A nanobody against a NUDIX hydrolase from Bacillota

Our target is a NUDIX family hydrolase from Bacillota, or possibly one domain of it. The site spans helices near its N-terminus, strands bearing aromatic and charged side chains, and neighboring loops.

The target sequence: MHFEEKGVDILKKSGEKAKKWIIENSVMADEDNRNLDCGFSRGDKWFRFRVGAIIIEEEKILFVRNRREEFYYTVGGGVRLGETSEEAIEREVYEETGLKYEVDRIAFIHEYFFNLRVDDIRRECQEISFYYLMKPMGRCMEITKESRTLGVREEFHWLALKELEKYEGYPEFLHEMIKNVRDDKRVGHLVTRRVEM

The starting nanobody: EVQLQESGGGLVQAGGSLRLSCAASGSISGAFAMGWYRQAPGKQREVVAVIRSDGGTKYVDSVKGRFTISRDNAKNTVYLQMNSLKPEDTAVYYCNVRFYNFPPINEWGKGTLVTVSS

Here is the predicted structure of the unmutated complex.
Amino acid sequence: MHFEEKGVDILKKSGEKAKKWIIENSVMADEDNRNLDCGFSRGDKWFRFRVGAIIIEEEKILFVRNRREEFYYTVGGGVRLGETSEEAIEREVYEETGLKYEVDRIAFIHEYFFNLRVDDIRRECQEISFYYLMKPMGRCMEITKESRTLGVREEFHWLALKELEKYEGYPEFLHEMIKNVRDDKRVGHLVTRRVEM
Amino acid sequence: EVQLQESGGGLVQAGGSLRLSCAASGSISGAFAMGWYRQAPGKQREVVAVIRSDGGTKYVDSVKGRFTISRDNAKNTVYLQMNSLKPEDTAVYYCNVRFYNFPPINEWGKGTLVTVSS
Repeated sequence: MHFEEKGVDILKKSGEKAKKWIIENSVMADEDNRNLDCGFSRGDKWFRFRVGAIIIEEEKILFVRNRREEFYYTVGGGVRLGETSEEAIEREVYEETGLKYEVDRIAFIHEYFFNLRVDDIRRECQEISFYYLMKPMGRCMEITKESRTLGVREEFHWLALKELEKYEGYPEFLHEMIKNVRDDKRVGHLVTRRVEM
Repeated sequence: EVQLQESGGGLVQAGGSLRLSCAASGSISGAFAMGWYRQAPGKQREVVAVIRSDGGTKYVDSVKGRFTISRDNAKNTVYLQMNSLKPEDTAVYYCNVRFYNFPPINEWGKGTLVTVSS
């Protein structure tokens, strides 16, 4: 086991590793890799189907945070071949939190267009994400299960809906759309095309 | 590979001002945000300010009204104007560029020290 210098060393190295990890985990040509994500990489094109959970208890939403950074994102992950997206989000929530949330309904379909440069190759990336509103369990449950992404420990935070503007939360559209998600039963269709800096 | 170089740090008396710069060398193709974080001795790194590619900005409450983040799109450079500096602002300031959030994909600079004397 290696503990690089706390925070600093991981942060210095994680960007290129993380870009490579994202691209390589979408390759379906190698069954021995045991990566069965619903996606592909073909030439300089990359695609992934993923899910995210909108979990609201006591007027707070559950977000994930890397302990070393001040931005937040939904619990979720890639859909595996052979499972439905509802099965995927229930699995992801359980794997990350230890809580057995059930799907209430699909709330948003998000088309996401972005780019990554890995090994001097600019990759055009496209991701389709289904965001599910989960049935509440009645209270903000304490999460004691350890979760890691790319080797970095994750924390789980219940953030008050009325204070969301204080936080850097992703996907960005939740800041606007979360107010009505429990009442508006229509499925929102949202497109993000990143403008490169 | 992206490399971020911070500059503009130094020693300043309380009430003074500094302007930090962060220049990206190499391609930031795919980046959608840049930001400044700081780490005081013995403490965890915290966000200071973020600017997104669409021009949106966010600040931690302790610096609102005193710090301004801005960017020069043509030069892949982001700035942090720091006014009315306080001893509590003493930290190493790091530049960050963001590419993706599910999970987080970032690149970090090496940092520049800001010391605010009382």

Numbering runs sequentially along each chain, with no antibody scheme. Every structure and binding effect here is a prediction, and none has been measured.

We begin with Asn106Ser, in the binder's CDR3. The asparagine hydrogen-bonds to the target's Glu69 and rests against Phe71. The binder with Asn106Ser is a stronger predicted hit than the starting design, so we keep it. Serine retains the bond to Glu69 and gives up Phe71. Elsewhere, binder Arg45 gains a hydrogen bond to the backbone of target Arg68, while binder Ser27, Ser29 and Phe99 lose contacts. A smaller polar group seems sufficient here, and may let the nanobody settle differently.

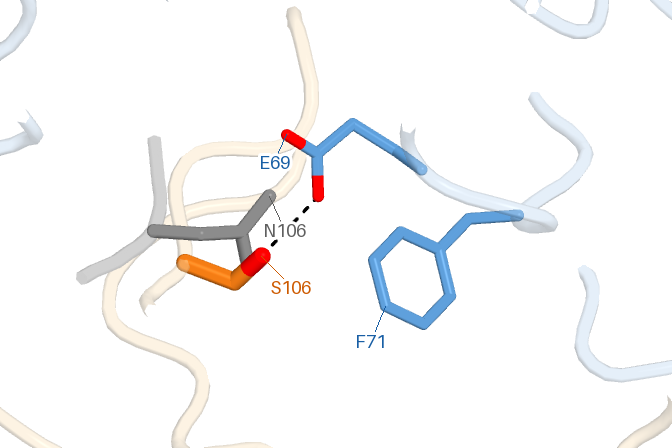
Asn106Ser beside target Glu69 and Phe71, with the old side chain gray, the new one orange and the target's residues blue. Here and below, any dashes link polar atoms that lie close in one sampled model; the discussion ignores those that don't recur across predictions.

Next is Phe99Tyr, also in CDR3, where the phenylalanine only grazes the target's Leu116. Here's the takeaway: predicted binding deteriorates sharply, and we drop the mutation. The model cannot place this mutant reliably, and such a faint contact doesn't explain why an added hydroxyl costs so much in this design.

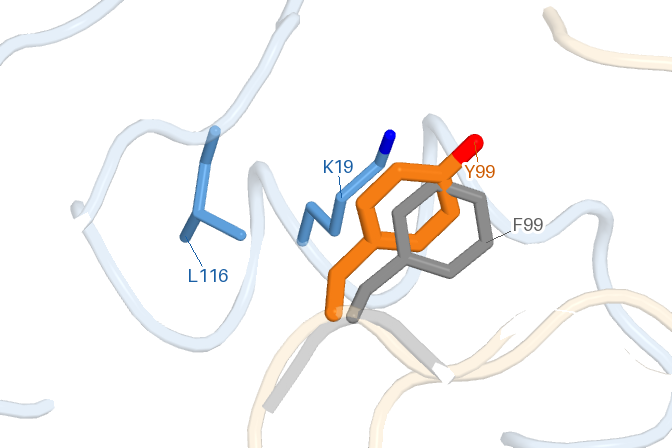
Phe99Tyr with target Lys19 and Leu116.

Over in CDR1 we have Ala33Val. The alanine just brushes the target's Met197. When valine is introduced into the best design so far, modelled binding is greatly weakened, with no dependable placement on the target. Perhaps the branched side chain disturbs the loop's own packing; the contacts don't say.

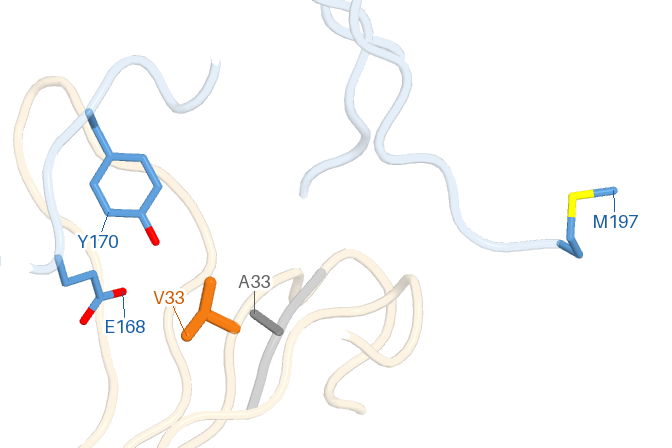
Ala33Val with target Glu168, Tyr170 and Met197.

Now take Phe102Asp + Pro104Tyr, both in CDR3. Phe102 lies against the target's Arg50, Tyr73, Tyr170 and Pro171, and its backbone hydrogen-bonds to Arg48. Pro104 sits on target Glu69, Phe71 and Tyr73. Introduced into the binder, the pair gives a predicted affinity that is severely compromised. No trustworthy complex emerges. Trading a well-packed ring for a charge could be costly, as could losing proline's rigidity, and this mutant can't separate them.

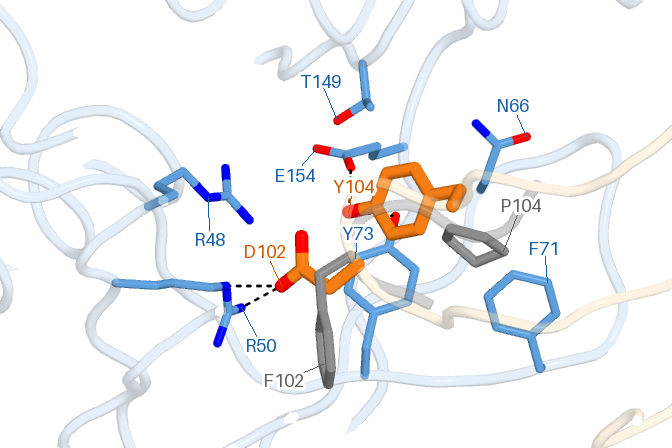
Phe102Asp + Pro104Tyr among target Arg48, Arg50, Phe71 and Tyr73.

Back in CDR1 comes Ser27Thr + Ser29Leu. Both serines skim the target's Arg117, and Ser29 also comes near Arg122 and Glu196. This binder is a far weaker predicted hit than the best design so far, and its position is uncertain. Extra nonpolar bulk may suit this charged patch poorly, though such light contacts offer little evidence.

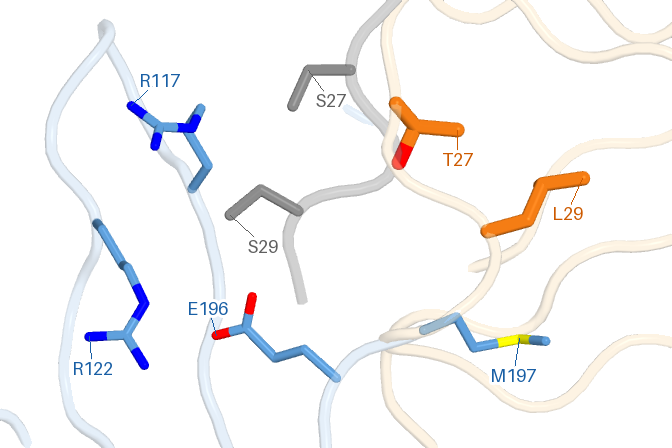
Ser27Thr + Ser29Leu near target Arg117, Arg122 and Glu196, with the two designs superimposed.

With Pro103Phe, we turn to a CDR3 proline that leans on the target's Thr149 and Leu150. The takeaway is that predicted binding deteriorates badly. The model finds no convincing way to seat the mutant. Proline restricts the backbone, so a large ring in its place may both loosen the loop and crowd the target.

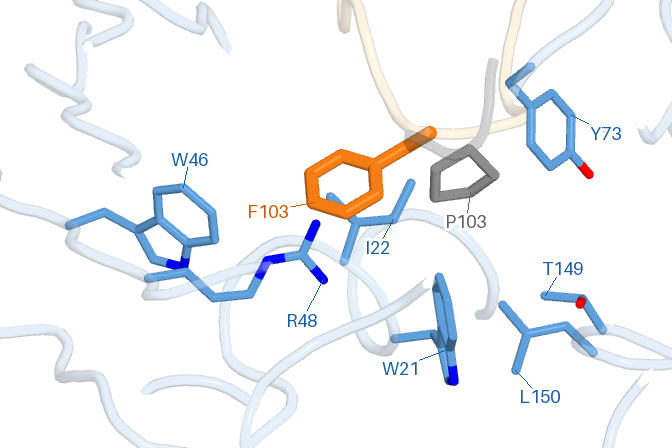
Pro103Phe with target Trp21, Thr149 and Leu150.

Consider Asn96Gly + Phe102Tyr. Asn96, at the base of CDR3, hardly reaches the target's Glu69, while Phe102 fills the space by Arg50, Tyr73, Tyr170 and Pro171. When these mutations enter the best design so far, computed binding is much weakened and the docking becomes unreliable. Glycine might slacken the loop's base, or the new hydroxyl might not fit. Either could be responsible.

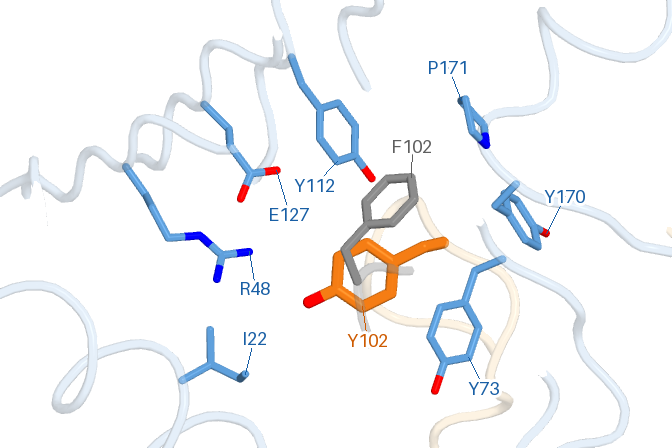
Phe102Tyr near target Arg48, Tyr73, Tyr170 and Pro171, with the two designs superimposed.

Here is Pro104Phe, replacing the binder proline that rests on target Glu69, Phe71 and Tyr73. It gives an expected affinity that is heavily compromised, without a credible bound arrangement. Since this mutation comes alone, it suggests that the earlier tyrosine at 104 could have been damaging by itself. The loop probably needs proline's compact shape or its backbone constraint.

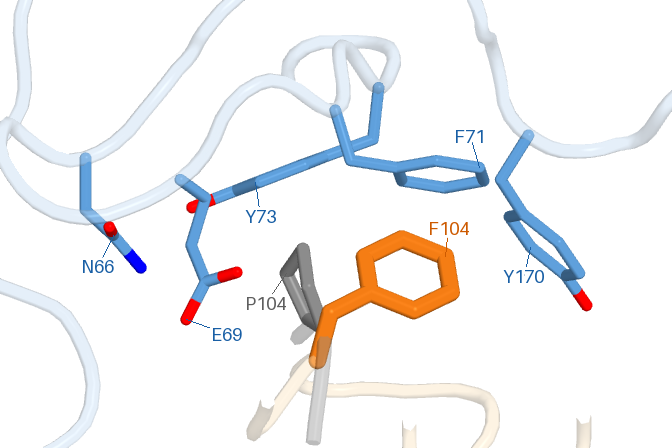
Pro104Phe against target Glu69, Phe71 and Tyr73.

We move to Arg52Asn + Asn101Gly. Arg52, in CDR2, has only a glancing contact with the target's Glu172, and Asn101, in CDR3, lies on Tyr170. The binder with this pair is a weaker predicted hit than the best design so far, and is set aside. Asn52 makes no lasting contact, while the Gly101 backbone hydrogen-bonds to target Tyr112. The nanobody shifts, picking up packing through CDR3, but its Tyr100 loses hydrogen bonds to target Arg48 and Glu127, and its Phe32 leaves Arg194. Those losses plausibly outweigh the gains.

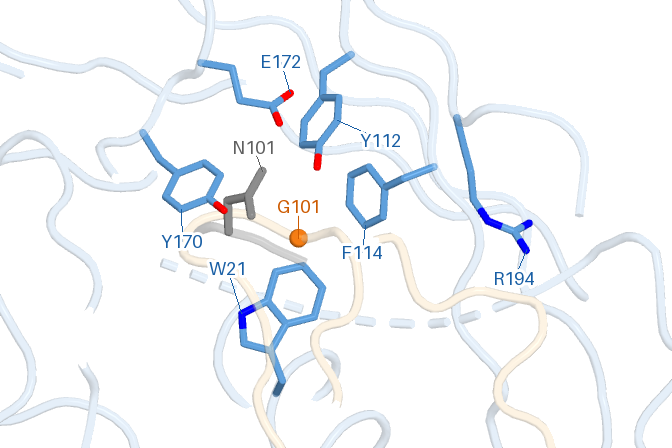
Asn101Gly with target Tyr112, Phe114 and Tyr170.

Then there is Gly30Asn + Lys58Leu. Gly30, in CDR1, lightly touches the target's Asn115 and Glu196; Lys58, in CDR2, brushes Glu165, Tyr167 and His175. The takeaway for this pair: predicted binding improves, and both mutations carry forward. Asn30 now lies against target Arg194 and Val195, and Leu58 against Lys166, Tyr167 and Glu168. Leucine can cover the carbon-rich parts of even charged residues. Binder Glu1 also gains a salt bridge to target Lys19 and a bond to the Asp120 backbone, and binder Phe32 reaches Tyr112. Firmer packing at the margins likely helps, though neither mutation can claim the credit alone.

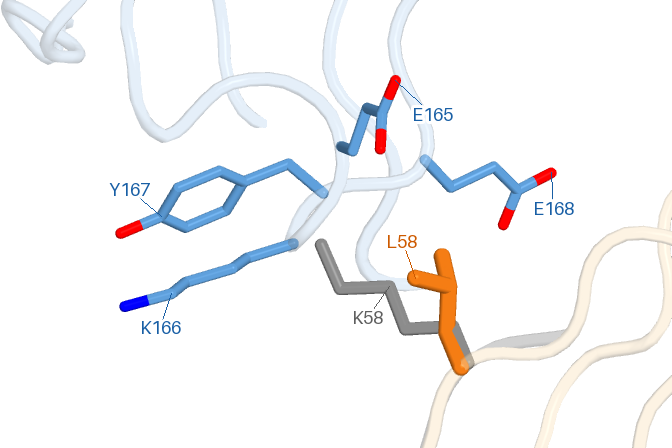
Lys58Leu beside target Glu165, Lys166, Tyr167 and Glu168, with the two designs superimposed.

Returning to CDR3, we have Tyr100Arg + Pro103Tyr. Tyr100 hydrogen-bonds to the target's Arg48 and Glu127 and nestles against Tyr112 and Phe114. Pro103 now touches target Ala18, Trp21 and Leu150. When the pair is introduced, modelled binding is drastically weakened, and no reliable structure results. Arginine would bring positive charge close to target Arg48, but an aromatic ring at 103 has already been costly alone, so we can't single out the arginine.

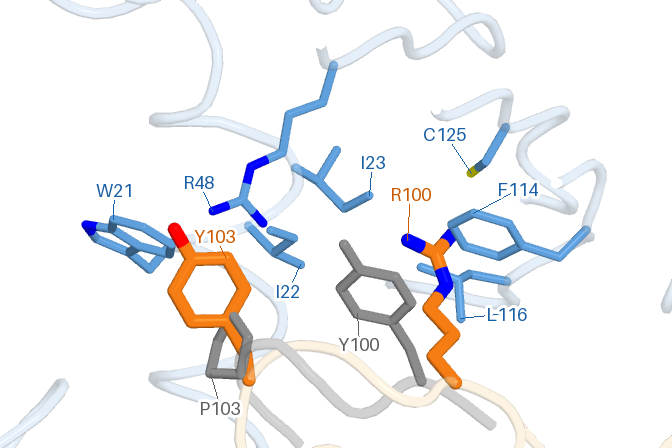
Tyr100Arg + Pro103Tyr near target Trp21, Arg48 and Phe114, with the two designs superimposed.

Ala31Asn changes a CDR1 alanine that scarcely meets the target's Arg194. It gives a predicted affinity that is badly compromised. Asn31 does pack against Arg194, but the whole nanobody moves. Binder Tyr37 and Val50 reach target Glu168, and binder Arg52 pairs with Glu165, while Glu1 loses its hold on target Lys19, Val118 and Asp119. The larger side chain may buy a local contact at the expense of the overall fit.

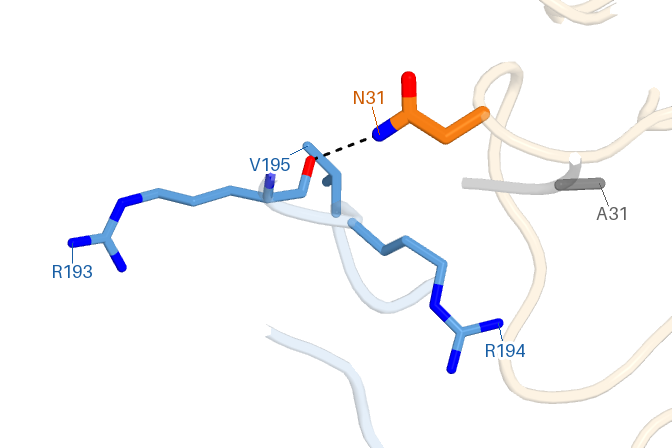
Ala31Asn by target Arg193, Arg194 and Val195, with the two designs superimposed.

Now comes Phe102Val + Glu107Ile, in CDR3. Phe102 contacts the target's Arg48, Arg50, Tyr73 and Tyr170, and Glu107 forms a salt bridge with Lys19. This binder is a much weaker predicted hit than the best design so far, with its placement left in doubt. Valine has less surface than the ring, and isoleucine cannot pair with lysine, so both are plausible causes.

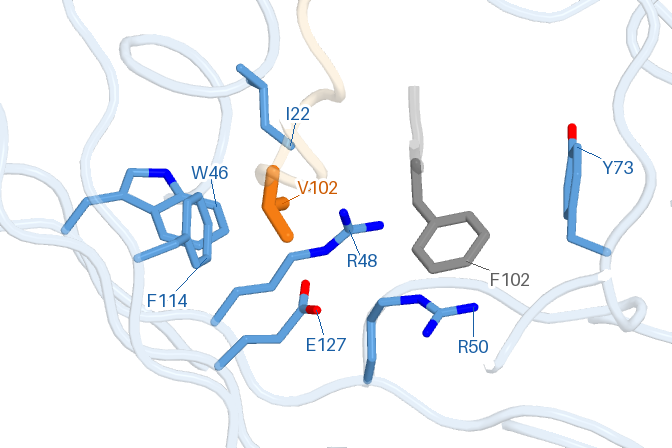
Phe102Val near target Arg48, Arg50 and Tyr73, with the two designs superimposed.

Let's look at Phe32Leu + Phe99Tyr. Phe32, in CDR1, lies against the target's Tyr112, Tyr170 and Arg194, while Phe99 grazes Tyr112 and Leu116. Here's the takeaway: predicted binding improves greatly, and we keep both. Leu32 stays on Tyr170 and Arg194 but releases Tyr112. Tyr99 only skims target Tyr112, Phe114 and Leu116, and binder Phe102 loses Tyr170. These contacts don't explain the gain. Remember that Phe99Tyr alone fared very poorly in an earlier design, so its effect may depend on its surroundings. The smaller leucine might make room for it, but neither mutation is tested alone in this background.

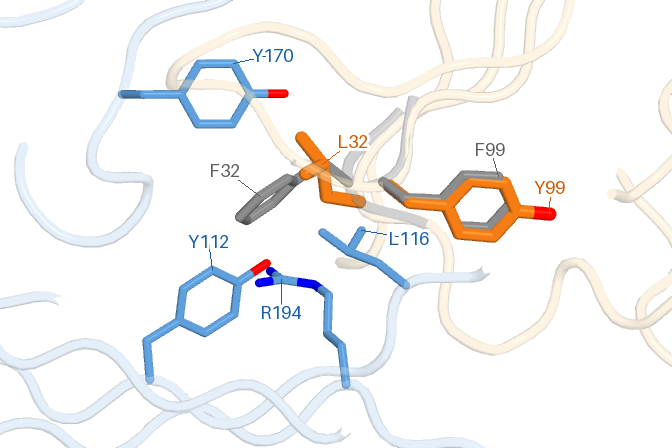
Phe32Leu + Phe99Tyr with target Tyr112, Leu116, Tyr170 and Arg194.

Next we have Ser53Lys + Arg98Tyr. Ser53, in CDR2, hydrogen-bonds to the target's Glu172 and Arg194. Arg98, in CDR3, forms salt bridges with Glu69 and Glu168, hydrogen-bonds to Tyr170 and rests on Phe71. When these enter the best design so far, computed binding is severely weakened, and the model can't settle on a complex. Tyrosine cannot replace the charge between those glutamates, and lysine may be repelled by target Arg194. Their shares of the loss are unknown.

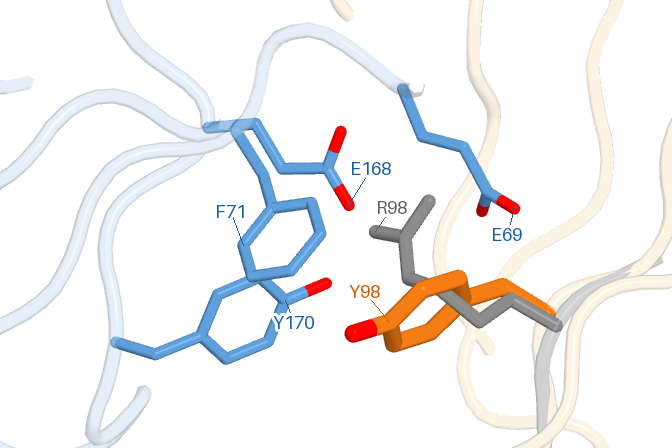
Arg98Tyr among target Glu69, Phe71, Glu168 and Tyr170, with the two designs superimposed.

Take Asn30Val + Tyr100Thr. Asn30 lies along the target's Arg194, Val195 and Glu196. Tyr100 is surrounded by target Ile22, Tyr112, Phe114 and Leu116, and bonds to Arg48 and Glu127. The pair gives an expected affinity that is greatly compromised. Val30 keeps the same neighbors, whereas Thr100 retains only Phe114, and binder Glu1 loses its salt bridge to Lys19. The likelier cause is that threonine is too short to do tyrosine's job, although that mutation isn't isolated.

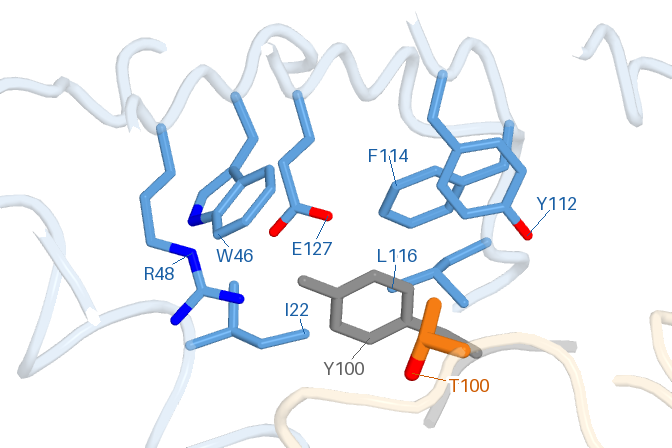
Tyr100Thr among target Arg48, Tyr112, Phe114 and Glu127.

We turn to Tyr99Leu + Ile105Thr, both in CDR3. Tyr99 brushes the target's Tyr112, Phe114 and Leu116, and Ile105 packs against Ala18, Lys19, Ile22 and Leu116. This binder is a far weaker predicted hit than the best design so far. Leu99 settles on Leu116, and binder Val50 gains Glu168, but Thr105 loses Ile22 and Leu116. Binder Glu1 also parts from target Lys19, Asp119 and Asp120. A smaller, polar residue probably serves this greasy patch poorly, though the change at 99 may contribute.

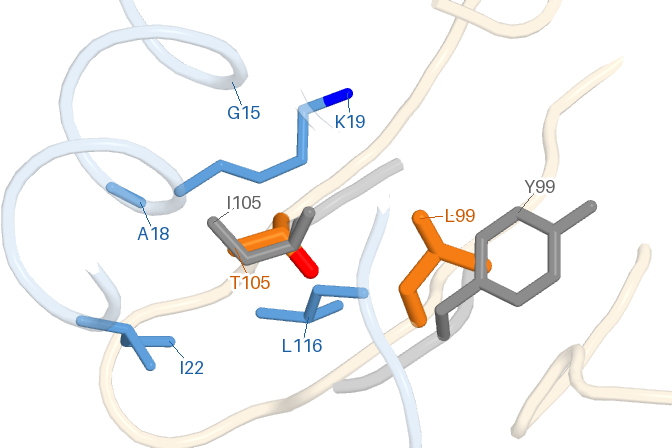
Tyr99Leu + Ile105Thr with target Ala18, Lys19, Ile22 and Leu116.

The best design overall therefore carries Gly30Asn + Phe32Leu + Lys58Leu + Phe99Tyr + Asn106Ser. It is predicted to bind far better than the start, with a confidently modelled interface.

Its sequence: EVQLQESGGGLVQAGGSLRLSCAASGSISNALAMGWYRQAPGKQREVVAVIRSDGGTLYVDSVKGRFTISRDNAKNTVYLQMNSLKPEDTAVYYCNVRYYNFPPISEWGKGTLVTVSS

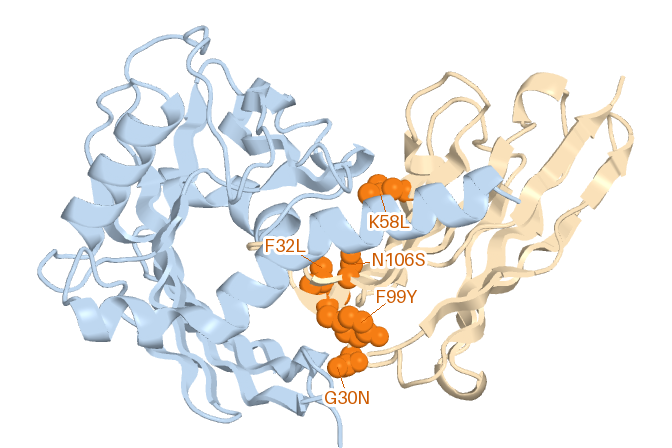
The whole final complex, with the target pale blue, the binder pale orange and the side chains that differ from the start as orange spheres.

So what does this target want? The predictions favor a CDR3 that keeps its core: a positive Arg98 between target Glu69 and Glu168, Tyr100 combining ring packing with hydrogen bonds to target Arg48 and Glu127, Phe102 against Arg50 and Tyr73, and a hydrophobic Ile105 on Ile22 and Leu116. Those preferences come from contacts and paired mutations. Single mutations support compact prolines at binder positions 103 and 104, and a small, polar serine at 106 facing target Glu69.

Around that core, the predictions favor Asn30 with Leu58 for packing at the margins, and Leu32 together with Tyr99. They also appear to favor keeping binder Glu1 and Glu107 near target Lys19, and Ser53 bonded to Glu172 and Arg194. They argue against aromatic rings at 103 or 104, against enlarging the alanines at 31 and 33, and against trading away the core's charge pairs and hydrogen bonds for extra contacts elsewhere.